User: The target is a DUF6922 domain-containing protein from the Patescibacteria group.

Target sequence: MLPASLRPLFWSYEFEKLNLEKDGPLIIRQVINYGRWEDWKWLLKNYGRGKVKKTIQATPASGFRPQALKLITLLLGAAEPKYASRSTR

Starting nanobody, numbered sequentially: QVQLVESGGGLVQAGGSLRLSCTASGYTISDYGMAWYRQAPGKERELVAAILDSGFTAYADSVKGRFTISRDNTKNTVSLQMDSLKPEDTAVYYCNAFRFGRGPEGEYNFWGQGTQVTVSS

Folding the sequences together gives this model.
Amino acid sequence: MLPASLRPLFWSYEFEKLNLEKDGPLIIRQVINYGRWEDWKWLLKNYGRGKVKKTIQATPASGFRPQALKLITLLLGAAEPKYASRSTR
Amino acid sequence: QVQLVESGGGLVQAGGSLRLSCTASGYTISDYGMAWYRQAPGKERELVAAILDSGFTAYADSVKGRFTISRDNTKNTVSLQMDSLKPEDTAVYYCNAFRFGRGPEGEYNFWGQGTQVTVSS
């Protein structure tokens, strides 16, 4: 269930019908583009770093605001070690 | 209205250090995240370091351990301490102010004029 506090990020959608699993790519894109740091922290907690990164990689760069994309990519690297999950053998 | 002015660039030998400063006028930086970008000739501008209004910091992998971003809200200044400089760090460095906003009102467009950093062998 999406937190009600996220409603302003989905101004052109029916918020109550958004599904966390089915609409994951849309939710990730909107939160990255239009959210604040607290919304980005929720995004990472809800989906995990791996899913968020995979979605970014699968989305054309034109689907993101360029500086939001650069900032979240940088902040993701500093906030949690993506290296620990990738270095698992 | 809002102006960001960088200083502290220059020529330095590899292994040396520089400290960049960026002072804001027209606005207080306390509500803004601050960042340093750099752009080498023929390359895209890259985000090097960011510091949020909360004080949380992040760095590009290429500069981790060598660069330190800091802010002084009482002086309306953000700084970038650059140690163990390499020729690959040669670029124009730009100060950037950004403010998260919910929906389409996020502000990412306050830039300084840039300051040249040149690292020679």

All structures and binding outcomes here are computed predictions, not assay results.

In the binder's CDR3, F100 lies against target R36, W37 and W40. Binder R102 touches target L9 and R36, hydrogen-bonds to the S5 backbone and forms a salt bridge with D39. Does F100->Y + R102->S improve binding, or is it a liability?

Reply: It's a large predicted liability, leaving no reliable pose. Serine cannot replace arginine's reach or charge, though the tyrosine may also be responsible.

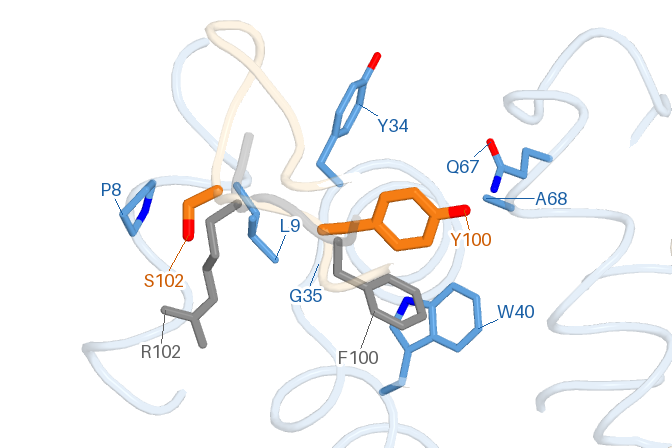
F100->Y + R102->S near target L9, Y34 and W40, with old side chains gray, new ones orange and target residues blue. Throughout, dashed lines are the polar contacts of just the one model drawn; the discussion ignores those that don't recur across predictions.

User: Binder G103 shares a backbone hydrogen bond with target Y34, and binder N109 grazes target Q67. Should G103->I + N109->E be considered a gain-of-binding variant?

Reply: No, it is predicted to lose binding, and its placement is uncertain. Branched isoleucine may restrict a bend that glycine allows.

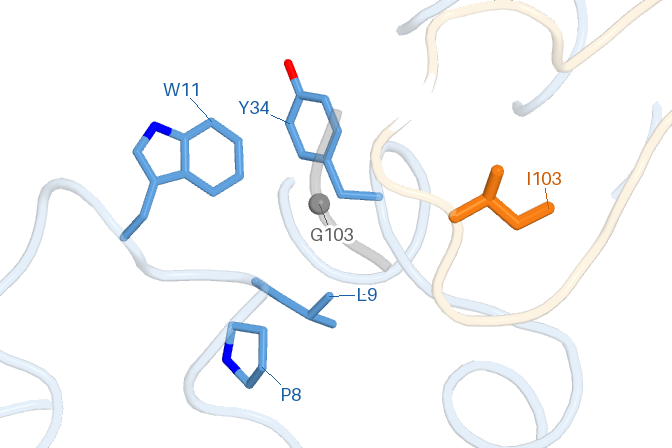
G103->I laid onto the parent's pose, near target W11 and Y34.

User: Rate G101->K + G103->L, which replaces the binder's Y34-bonding glycine and another that skims target Y34 and G35.

Reply: Harmful, most likely, with no dependable pose predicted. Losing both glycines could keep CDR3 from fitting the target.

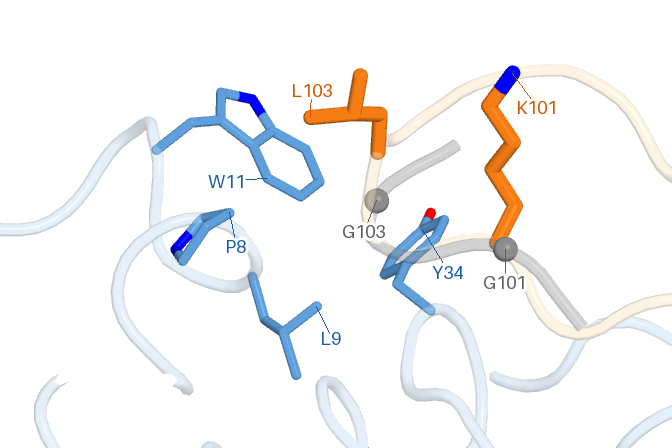
G101->K + G103->L near target W11 and Y34.

User: Does F100->Y + N109->D, at the binder's contacts with target R36, W37, W40 and, faintly, Q67, help or hurt?

Reply: It hurts predicted binding greatly, and no convincing complex emerges. Tyrosine recurs in two large losses, so its hydroxyl may fit poorly, but the aspartate could contribute.

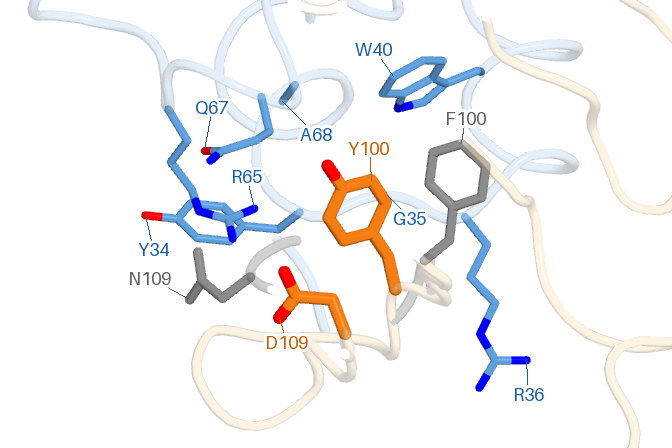
F100->Y + N109->D near target R36, W40 and Q67.

User: Should G103->Y alone, at the backbone bond to target Y34, count as a gain?

Reply: No, modelled binding falls. The pose shifts, the tyrosine finds no lasting partner, and binder R102 and P104 lose target S5 and W11, respectively. This turn probably needs glycine's small size or flexibility.

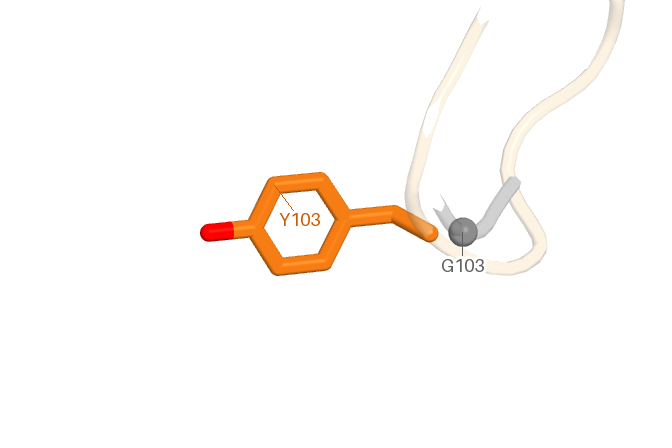
G103->Y, with the old binder laid onto the new pose and no target residue close enough to draw.

User: Rate F100->Y + R102->E, changing the binder's ring beside target W37 and W40 and its salt bridge to D39.

Reply: Very harmful, most likely, with no trustworthy pose predicted. Glutamate could repel D39, although the tyrosine again confounds the comparison.

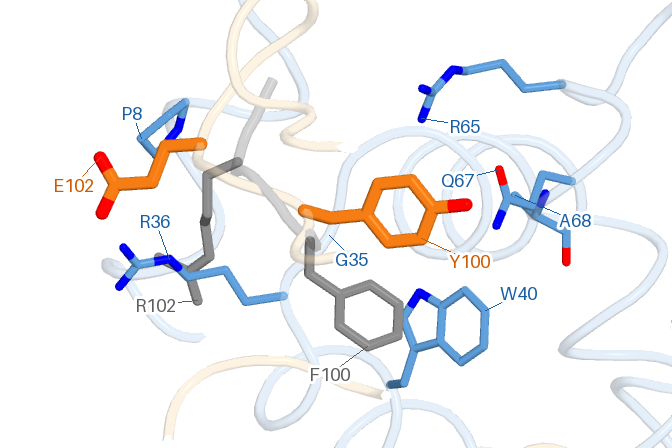
F100->Y + R102->E near target P8, R36 and W40.

User: Binder F56, in CDR2, rests on target W37, L75 and A78. Is F56->H + R102->W, which also replaces the D39 partner, an improvement or a liability?

Reply: A predicted liability. The binder shifts, H56 keeps only W37, and W102 has no stable contact. CDR3 also loses its links to target Y34 and W11. Both the hydrophobic cover and the charged anchor probably matter.

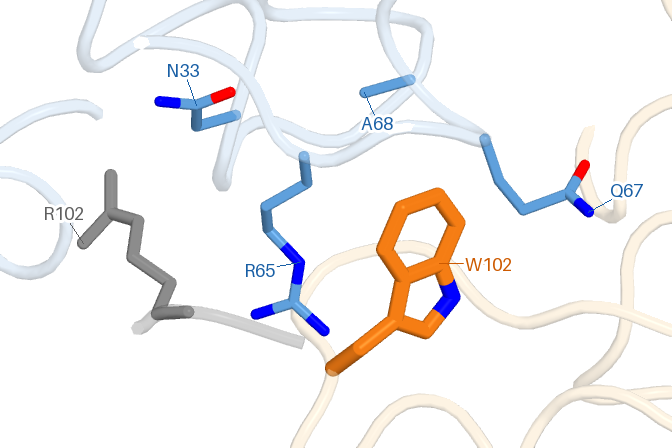
R102->W near target N33, R65 and Q67, with the old binder laid onto the new pose.

User: Binder Y108, in CDR3, touches target R65, Q67, A68 and L71. Is G103->R + Y108->H, also changing the Y34-bonding glycine, a gain-of-binding variant?

Reply: No, it loses binding in the prediction. R103 reaches target W11 but lacks the Y34 bond, and H108 disengages. A new salt bridge from binder E107 to target R65 apparently cannot compensate.

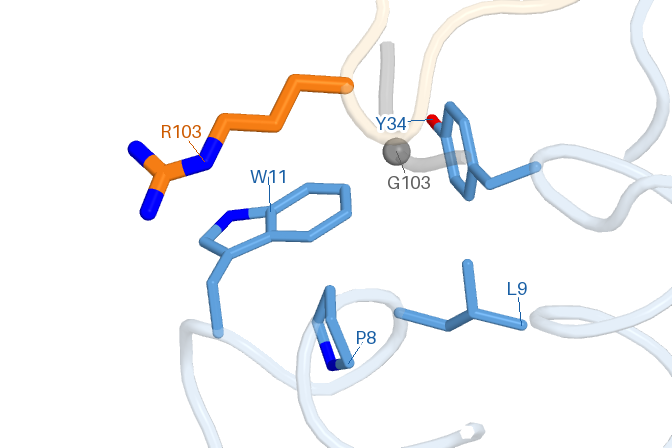
G103->R near target L9, W11 and Y34.

User: Rate F98->Y, where the binder's CDR3 ring meets target L71.

Reply: Harmful, most likely, by the prediction. Y98 keeps L71 and adds target Q67, but binder Y108 loses R65 and Q67. The hydroxyl may disturb the neighboring packing.

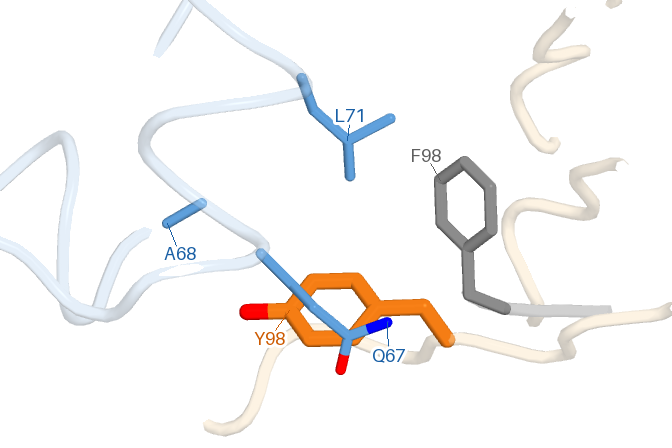
F98->Y near target Q67, A68 and L71.

User: Does Y108->F, on the ring contacting target R65, Q67, A68 and L71, improve binding, or is it a liability?

Reply: Neither; it's predicted to be about neutral, and the parent sequence stays. F108 makes no persistent contact, while binder F100, E107 and N109 pick up target L71, R65 and Q67, respectively. These may offset the loss.

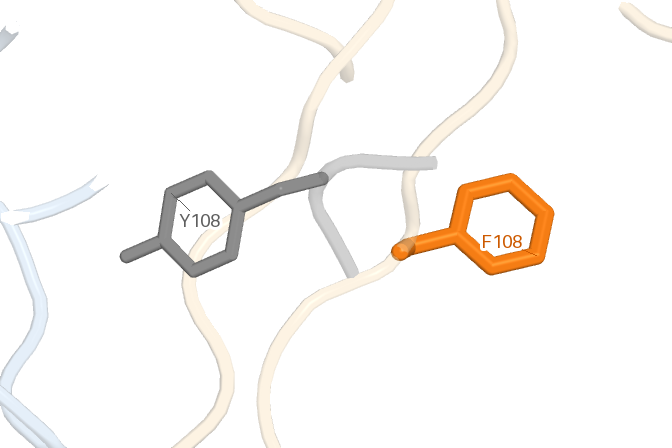
Y108->F, with the old binder laid onto the new pose and no target residue close enough to draw.

User: Binder N96, at the base of CDR3, brushes target Q67. Should N96->G + G103->S, again at the Y34 bond, be considered a gain?

Reply: No, predicted binding drops sharply and the pose is unresolved. Even serine may disturb the turn, or G96 may loosen the loop's base.

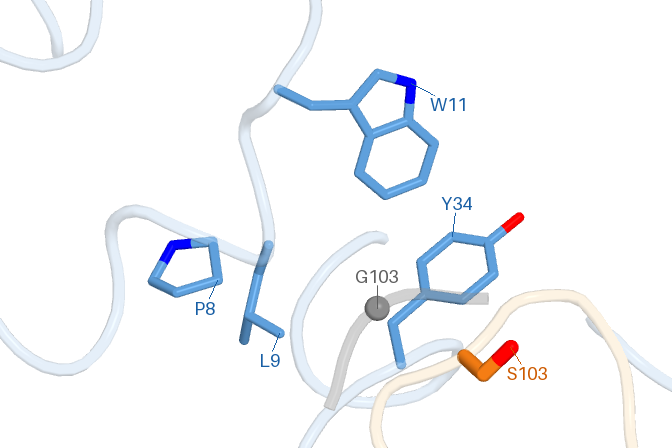
G103->S near target W11 and Y34.

User: In CDR2, binder L52 touches target W37, while binder D53 has no regular partner. Rate L52->F + D53->S.

Reply: Beneficial, most likely: predicted binding improves, and this becomes the parent sequence. F52 spans target W37 and W40, S53 grazes W37, and binder S54 now hydrogen-bonds to W37. A larger ring plausibly suits the tryptophans, though removing the aspartate may also help.

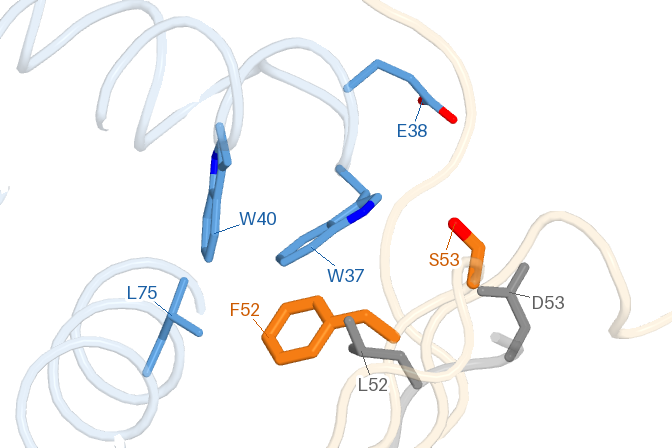
L52->F + D53->S near target W37, E38 and W40.

User: In this parent, binder A58 in CDR2 contacts target L74, and binder N96 hydrogen-bonds to Q67. Does A58->L + N96->T help or hurt?

Reply: It hurts predicted binding. L58 adds target L75, but the pose moves, T96 lets go of Q67, and binder S54 loses W37. Leucine's bulk may displace the binder, or the lost hydrogen bond may matter.

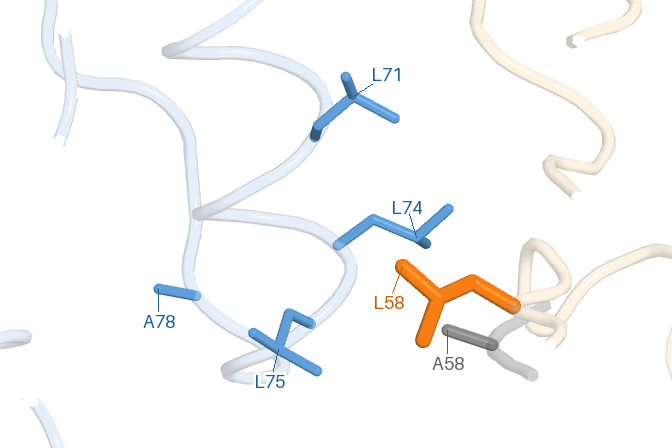
A58->L near target L71, L74 and L75.

User: Binder F52 covers target W37 and W40, and binder P104 in CDR3 sits against W11. Is F52->L + P104->V a gain-of-binding variant?

Reply: No, it is expected to lose binding. L52 keeps only W37, V104 merely brushes target Y34, and binder S54 loses W37. Both edits give up tryptophan contacts, so either could be responsible.

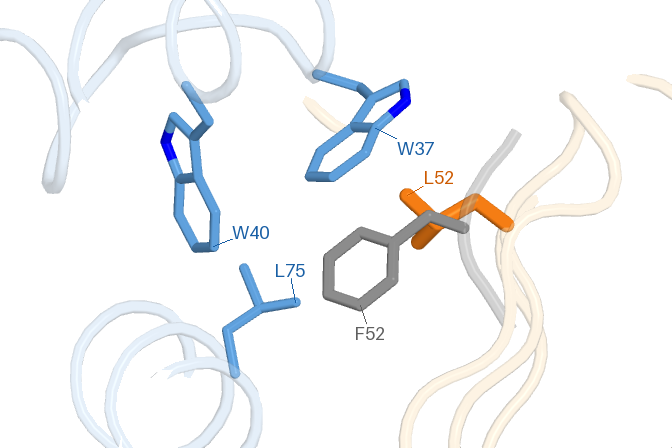
F52->L near target W37, W40 and L75.

User: Binder F100 has no consistent target contact in the current parent. Rate F100->G.

Reply: Beneficial, most likely, with a large predicted gain, so it joins the parent sequence. The G100 backbone hydrogen-bonds to target R36, and binder R102 gains a backbone bond with Y34. Removing the ring probably lets the loop settle closer, which also fits the poor showing of designs with tyrosine here.

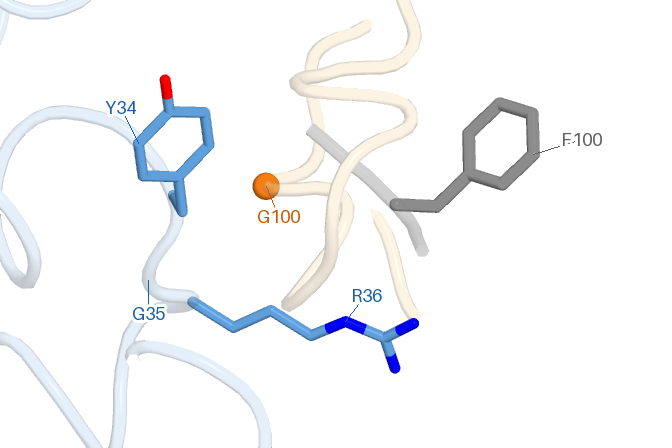
F100->G near target Y34, G35 and R36, with the old binder laid onto the new pose.

User: Binder S54 touches and hydrogen-bonds to target W37, while binder E105 in CDR3 skims target R65. Does S54->D + E105->D improve binding, or is it a liability?

Reply: It improves predicted binding, and both edits carry forward. D54 keeps the W37 contacts and adds a salt bridge with target K41, despite the like-charged E38 nearby. D105 has no lasting contact. The bridge is a plausible cause, but neither edit appears alone.

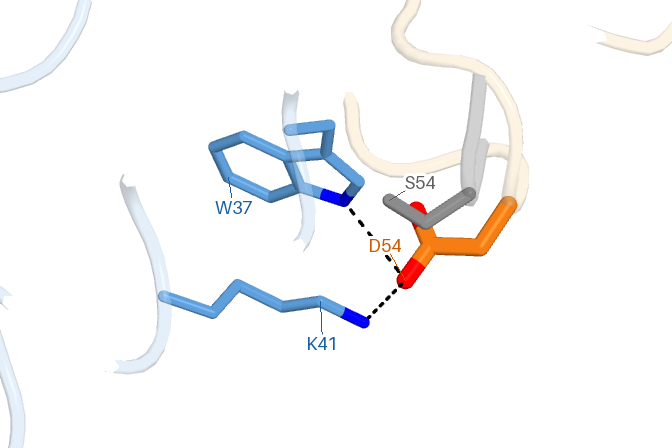
S54->D near target W37 and K41.

User: Binder F52 meets target W37 and W40, and binder F98 meets L71. Should F52->A + F98->V be considered a gain?

Reply: No, it suffers a large predicted loss, with no credible pose. Shrinking both rings probably strips away central hydrophobic packing.

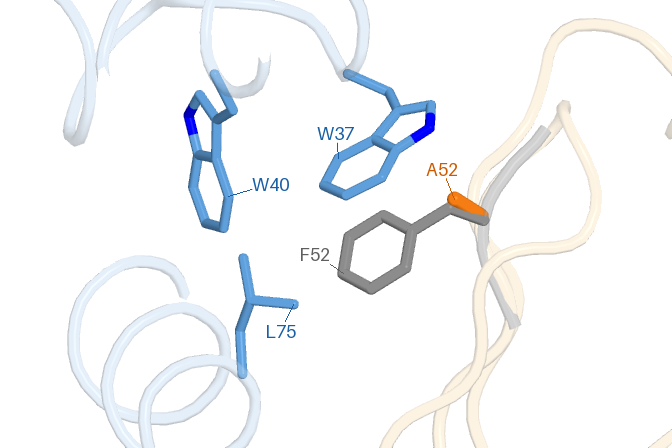
F52->A laid onto the parent's pose, near target W37, W40 and L75.

User: Which design is best overall, and what does this target want?

Reply: The best carries L52->F + D53->S + S54->D + F100->G + E105->D. It has a confidently modelled interface and is predicted to bind far better than the start.

Final sequence: QVQLVESGGGLVQAGGSLRLSCTASGYTISDYGMAWYRQAPGKERELVAAIFSDGFTAYADSVKGRFTISRDNTKNTVSLQMDSLKPEDTAVYYCNAFRGGRGPDGEYNFWGQGTQVTVSS

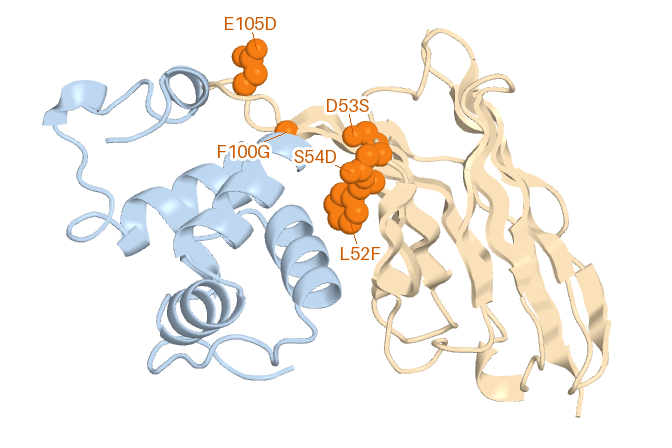
The final complex, with the target pale blue, the binder pale orange and side chains that differ from the start as orange spheres.

The predictions favor hydrophobic cover on the target's helices: binder F52 on W37 and W40, F56 on W37 and L75, F98 on L71, framework L47 on K70, L71 and L74, and a small A58 beside L74. At the edge, they favor an aspartate at binder position 54, pairing with target K41.

In CDR3, they favor glycine at 100 for backbone bonding to target R36, glycine at 103, arginine at 102 to engage target D39, S5 and Y34, and proline at 104 against target W11. Binder position 108 tolerates phenylalanine.

The clearest things to avoid are a bulky ring at binder position 100 or 103 and a hydroxyl on the ring at 98. Replacing R102 or shrinking F52 also looks unfavorable, though that evidence comes only from paired edits.